The target was protein Atu4866 from Acidovorax.

Target sequence: MFETGRWNVTDPTGKHVGVVEGDEYVRDGEHLLYRIDGNELYSAGPEGRLYGFIEGDLVIAPATSALLLRFVQE

Starting minibinder sequence: MKKELLKLLDENEGYLPGLYKTLSREKRFSKVIKEAGKKYEGVEGDPEKIKKVVEEAYDRLSEEDQEQLYIAVLDFIEEAKANQ

Structure prediction before any mutation:
């Protein structure tokens, strides 16, 4: 879903967090923040842990289903 | 690490139905959790069965994934408690 186009990533209040464009990584500039793997979002890095589940354009917390991030297509 | 995992499950029985749901969904663990759960009925609502399923899944995992399962359970419980 996010593998095409340019997607802004925001927190629940709409504050900009990063961008997804061209690959599976959410980036802030050159810093890798998260990695998309199917319907799961992991913290970046080889030992990154599950950060949340991706449902549609939302990322929700694994235990509480709290909204963590939102993808917004440019 | 197994002993610590089992103690963690015993001390947090109220969170186990949610934990089971999350582990069944999480790609790294879903297959082993579902396979371990096949011989039980009504696992989703039964803390004792959930503990057995998680223990069996743990025993089937590599050493690396055993550590990751323990961490996943810790993370789940910490998140669940923080939002009360």

Nothing was measured in an assay: every structure and every effect on binding was a model's prediction.

The first variant put lysine in place of the binder's Arg25 and glutamate in place of its Asp75, and was predicted to bind far worse. Arg25, on helix 2, had rested against target Phe53 and formed a salt bridge with target Glu55, while Asp75, on helix 5, had paired with target Arg49. Both charges were preserved, yet the model found no reliable binding position, suggesting that side-chain shape mattered too.

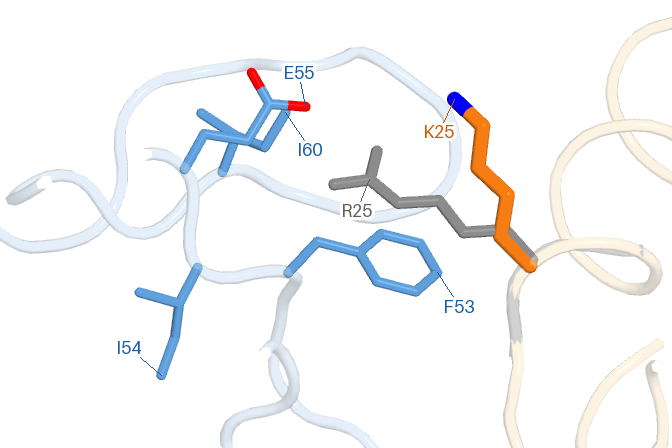
Lysine in place of Arg25, overlaid on the earlier pose near target Phe53 and Glu55, with the old side chain gray, the new one orange and target residues blue. The close-ups each come from a single predicted structure, whose polar contacts are dashed; the text follows the consensus of the predictions, so the two can differ.

Methionine in place of Glu26, proline in place of Glu41 and histidine in place of Phe76 made a far better predicted binder. Glu26 had touched target Leu50, whereas Met26 reached both Leu50 and Phe53, a hydrophobic patch that plausibly suited an uncharged side chain. Pro41 made no lasting target contact, and His76 kept the contact with target Ala63. Although binder Lys27 lost its hydrogen bond to the backbone of target Asp37, all three mutations entered the running best.

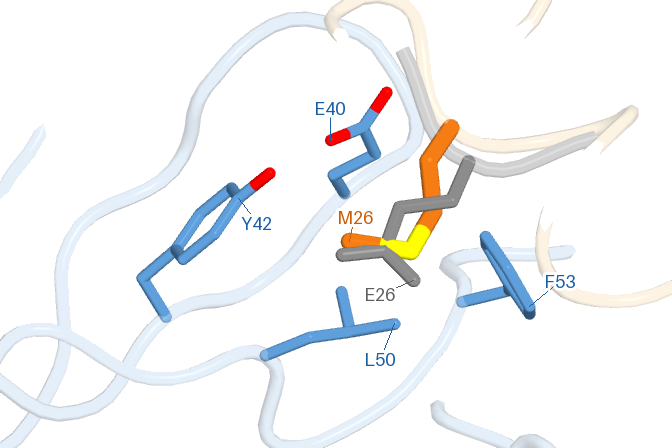
Methionine in place of Glu26, with target Glu40, Tyr42, Leu50 and Phe53.

With lysine in place of Ser24, lysine in place of Arg25 and asparagine in place of Met26, predicted affinity decreased sharply. The model could not place this variant with confidence. Ser24 had made no persistent contact, so the likelier causes were the changes to Arg25 and Met26, which had both leaned on target Phe53.

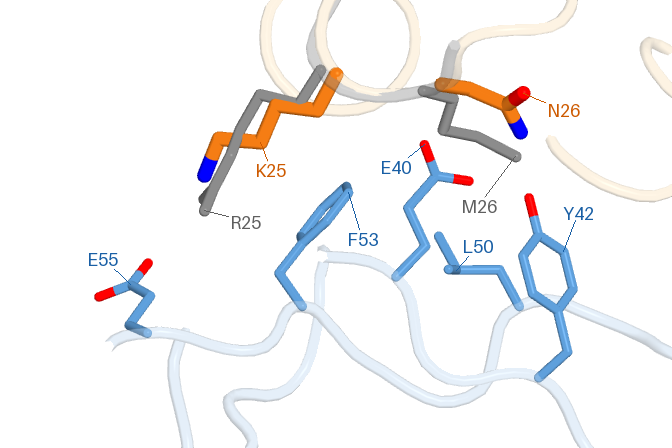
Asparagine in place of Met26 and lysine in place of Arg25, overlaid on the earlier pose near target Leu50, Phe53 and Glu55.

Valine in place of Arg25, together with serine in place of Asn83, was predicted to be strongly deleterious. No dependable complex emerged. Short, uncharged valine could not replace the salt bridge to target Glu55, and serine may have fallen short of target Thr64, which Asn83 had touched.

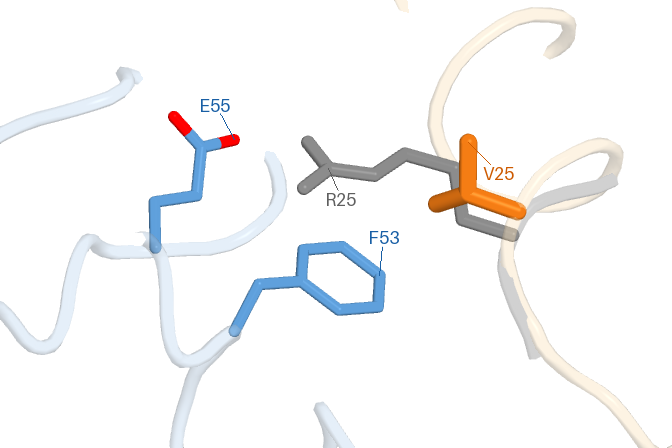
Valine in place of Arg25, beside target Phe53 and Glu55.

A variant carrying glycine in place of Met26, aspartate in place of Ile71 and tryptophan in place of Glu79 was far less likely to bind, by the model. Its placement was uncertain, leaving only the old contacts as clues. Glu79 had hydrogen-bonded to the backbone of target Ala63 and Thr64 and to the Thr64 side chain, an arrangement tryptophan was unlikely to reproduce. The side chains that had covered target Leu50 and Phe53 and lain against target Arg49 were also replaced.

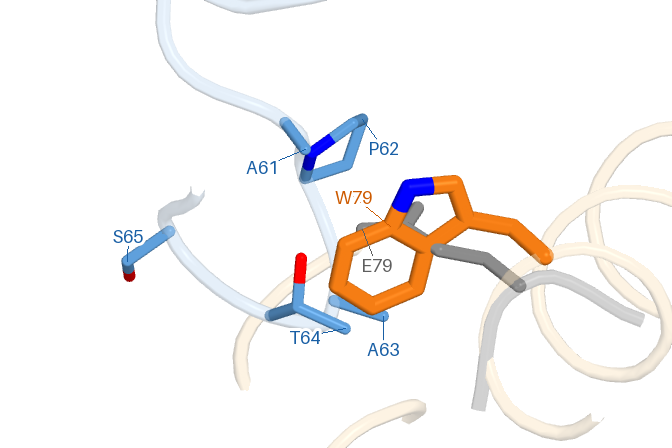
Tryptophan in place of Glu79, overlaid on the earlier pose by the target loop from Ala61 to Ser65.

Histidine in place of Arg25 and threonine in place of Asn83 gave a much poorer predicted binder. The model settled on no convincing arrangement. Histidine, shorter than arginine and mostly neutral, was probably a weak partner for target Glu55, though the change beside target Thr64 could have contributed.

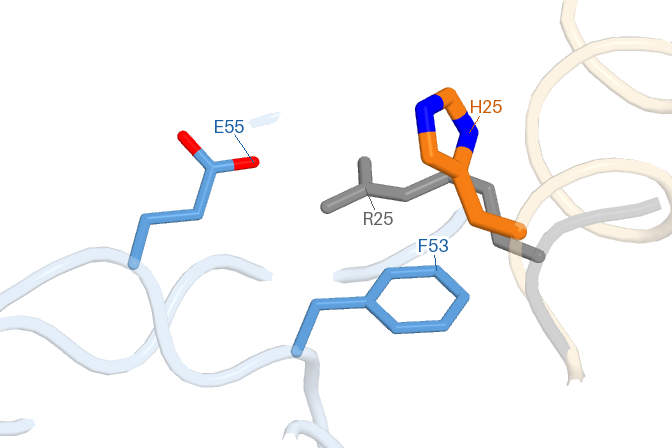
Histidine in place of Arg25, near target Phe53 and Glu55.

Leucine in place of Arg25 and aspartate in place of Lys27 greatly decreased predicted affinity. Lys27 had formed a salt bridge with target Asp37 and, through its own backbone, a hydrogen bond with target Glu40. Removing positive charges and adding a negative one opposite this acidic surface might explain why the variant could not be reliably positioned.

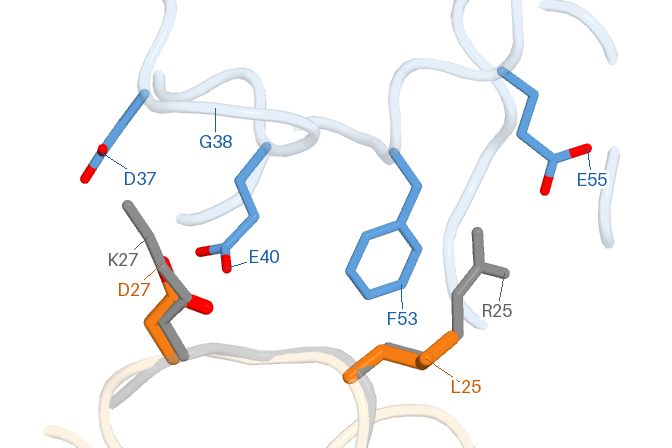
Aspartate in place of Lys27 and leucine in place of Arg25, overlaid on the earlier pose near target Asp37, Glu40, Phe53 and Glu55.

The next variant, with lysine in place of Leu61 and arginine in place of Gln68, was predicted to bind better. Neither original residue had engaged the target steadily, nor did Lys61, while Arg68 just grazed target Pro46 and Gly48. Arginine's reach may have helped, but so light a contact explained little. Both mutations joined the running best.

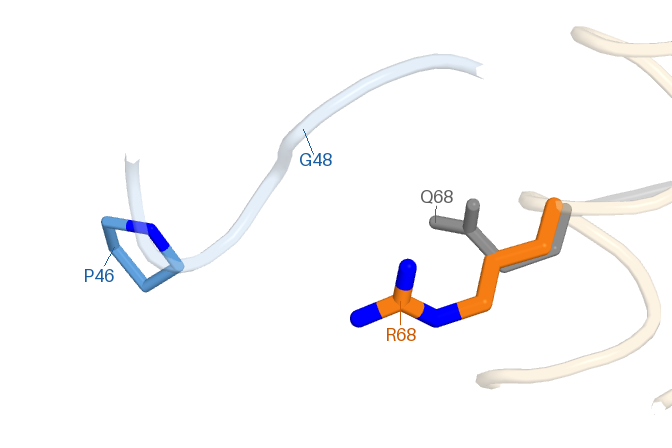
Arginine in place of Gln68, with target Pro46 and Gly48.

Glutamate in place of Ile71 and leucine in place of Glu79 left the design much less likely to bind, by the model. No trustworthy pose was found. Leucine's side chain could not hydrogen-bond to target Ala63 and Thor64, and any attraction between Glu71 and target Arg49 apparently failed to compensate.

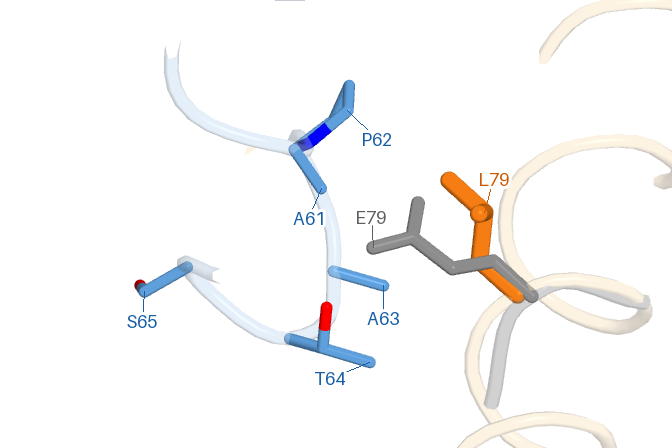
Leucine in place of Glu79, overlaid on the earlier pose near target Ala61, Ala63 and Thor64.

With phenylalanine in place of Tyr15 and isoleucine in place of Val54, predicted affinity increased. Neither position, on helices 2 and 4 respectively, held a lasting target contact before or after, so the interface did not explain the gain. The more hydrophobic side chains may have steadied the binder's own fold. Both were carried forward.

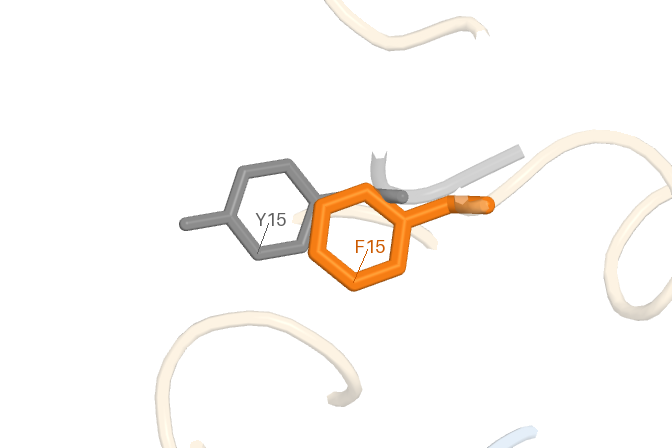
Phenylalanine in place of Tyr15, with no target residue close enough to be drawn.

Glutamate in place of Lys3, asparagine in place of Asp65 and phenylalanine in place of His76 were together predicted to be roughly neutral. The first two had no regular contact with the target. Phe76 touched target Pro62 as well as Ala63, but the broader contact brought no evident net benefit, and the running best kept His76.

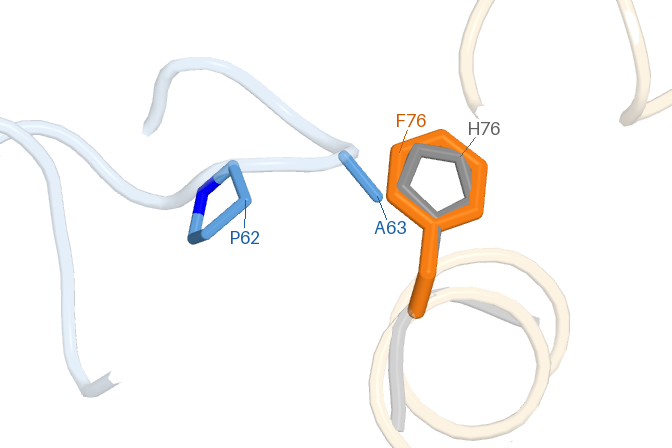
Phenylalanine in place of His76, beside target Pro62 and Ala63.

Tyrosine in place of Arg68 and isoleucine in place of Glu79 produced a far poorer predicted binder. In the running best, Arg68 had come to donate a hydrogen bond to the backbone of target Pro46, whereas Tyr68 made no sustained contact. Ile79 still touched target Ala63 but lost the hydrogen bonds to that loop. New packing of binder Thr22 on target Pro62 and binder Asp75 on target Arg49 seemed a poor exchange for these polar bonds.

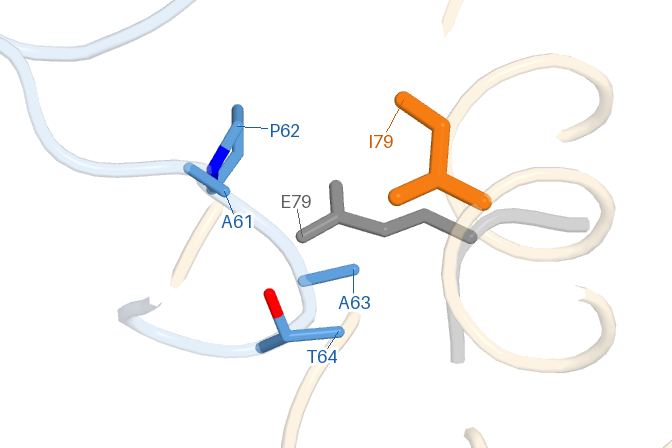
Isoleucine in place of Glu79, with target Ala61 through Thr64.

A variant with lysine in place of Arg25 and histidine in place of Lys27 was predicted to bind much worse. Lys25 retained the contact with target Phe53 and the salt bridge to Glu55. His27 still met target Asp37 and Glu40, but offered hydrogen bonds without a salt bridge, and binder Glu79 slipped off target Ala61. The lost charge pair may have mattered, although its effect could not be separated from that of Lys25.

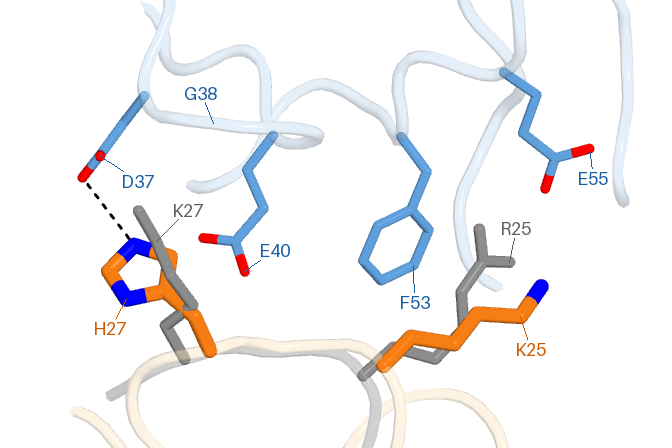
Histidine in place of Lys27 and lysine in place of Arg25, with target Asp37, Glu40, Phe53 and Glu55.

Predicted affinity decreased steeply with valine in place of Ile71 and arginine in place of Glu79. The smaller Val71 no longer held target Arg49. Arg79 gave up target Ala63 and Thor64, instead touching Pro62 and bonding to the backbone of target Leu50 and Tyr51. Binder His76 and Asn83 lost their contacts, and binder Thr22 traded its hydrogen bond to target Pro62 for packing, suggesting a wider disturbance around that loop.

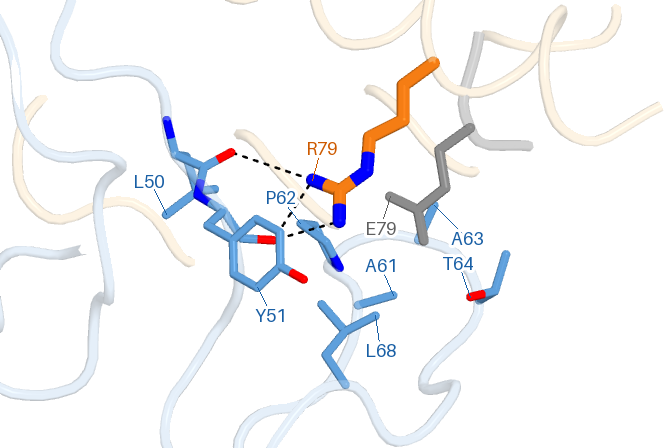
Arginine in place of Glu79, among target Leu50, Tyr51 and Ala61 through Thr64.

Asparagine in place of Asp75, paired with phenylalanine in place of His76, was predicted to be deleterious. Asn75 lay against target Arg49 without a salt bridge, Phe76 again reached target Pro62, and binder Thr22 lost its hydrogen bond to that proline's backbone. Because Phe76 had appeared in a neutral variant, the missing charge was the likelier cause.

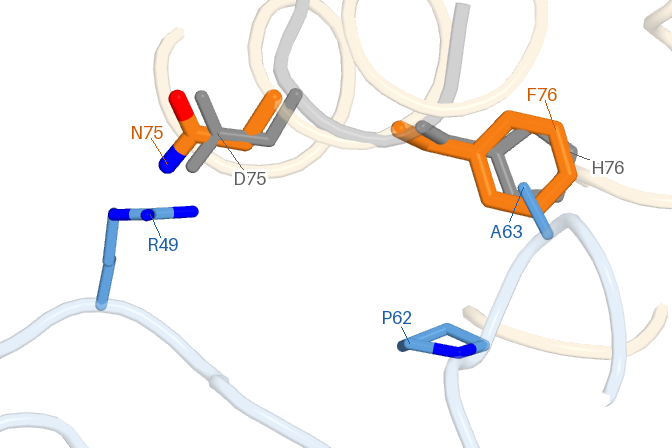
Phenylalanine in place of His76 and asparagine in place of Asp75, with target Arg49, Pro62 and Ala63.

Lysine in place of Arg25 and glutamate in place of Asp75, now tried on the running best, again gave a far poorer predicted binder. This time the salt bridges to target Glu55 and Arg49 survived, as did the contact with target Phe53, and Glu75 also packed against Arg49. The contacts therefore did not account for the drop, which may have reflected finer geometry.

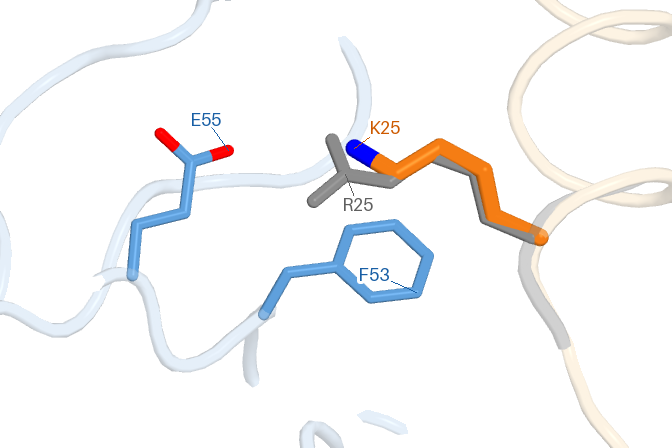
Lysine in place of Arg25, beside target Phe53 and Glu55.

The overall best design was predicted to bind far better than the start, and carried the new residues Phe15, Met26, Pro41, Ile54, Lys61, Arg68 and His76.

Final sequence: MKKELLKLLDENEGFLPGLYKTLSRMKRFSKVIKEAGKKYPGVEGDPEKIKKVIEEAYDRKSEEDQERLYIAVLDHIEEAKANQ

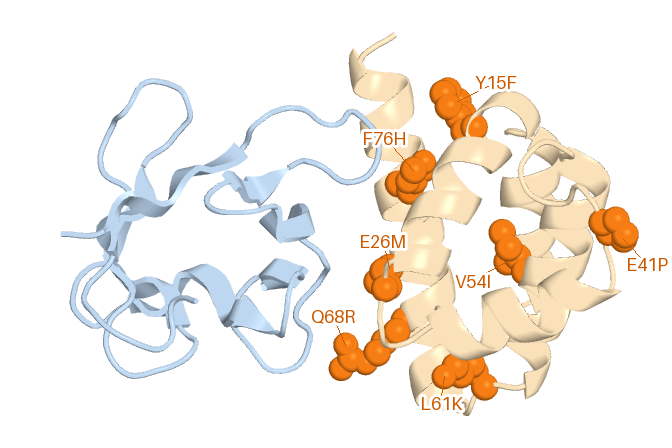
The whole final complex, with the target pale blue, the binder pale orange and side chains that differed from the start as orange spheres.

The predictions favored a binder that gripped this target with two regions. On helix 2 and the following loop, they favored Thr22 against target Phe53 and the Pro62 backbone, arginine at 25 spanning target Phe53 and Glu55, a hydrophobic methionine at 26 over target Leu50 and Phe53, and a positive lysine at 27 facing target Asp37. On helix 5, they favored Arg68 reaching the backbone of target Pro46, Ile71 and a negative Asp75 against target Arg49, and glutamate at 79 accepting hydrogen bonds from target Ala63 and Thor64. Binder Asn83 flanked that loop, as did position 76, which appeared to tolerate histidine or phenylalanine.

The changes to avoid, by the model, were replacing binder Arg25, even with lysine, replacing Glu79 with a hydrophobic or positive side chain, and removing the charges at 27 or 75. Because the mutations always came in groups, each of these single-position preferences remained an inference.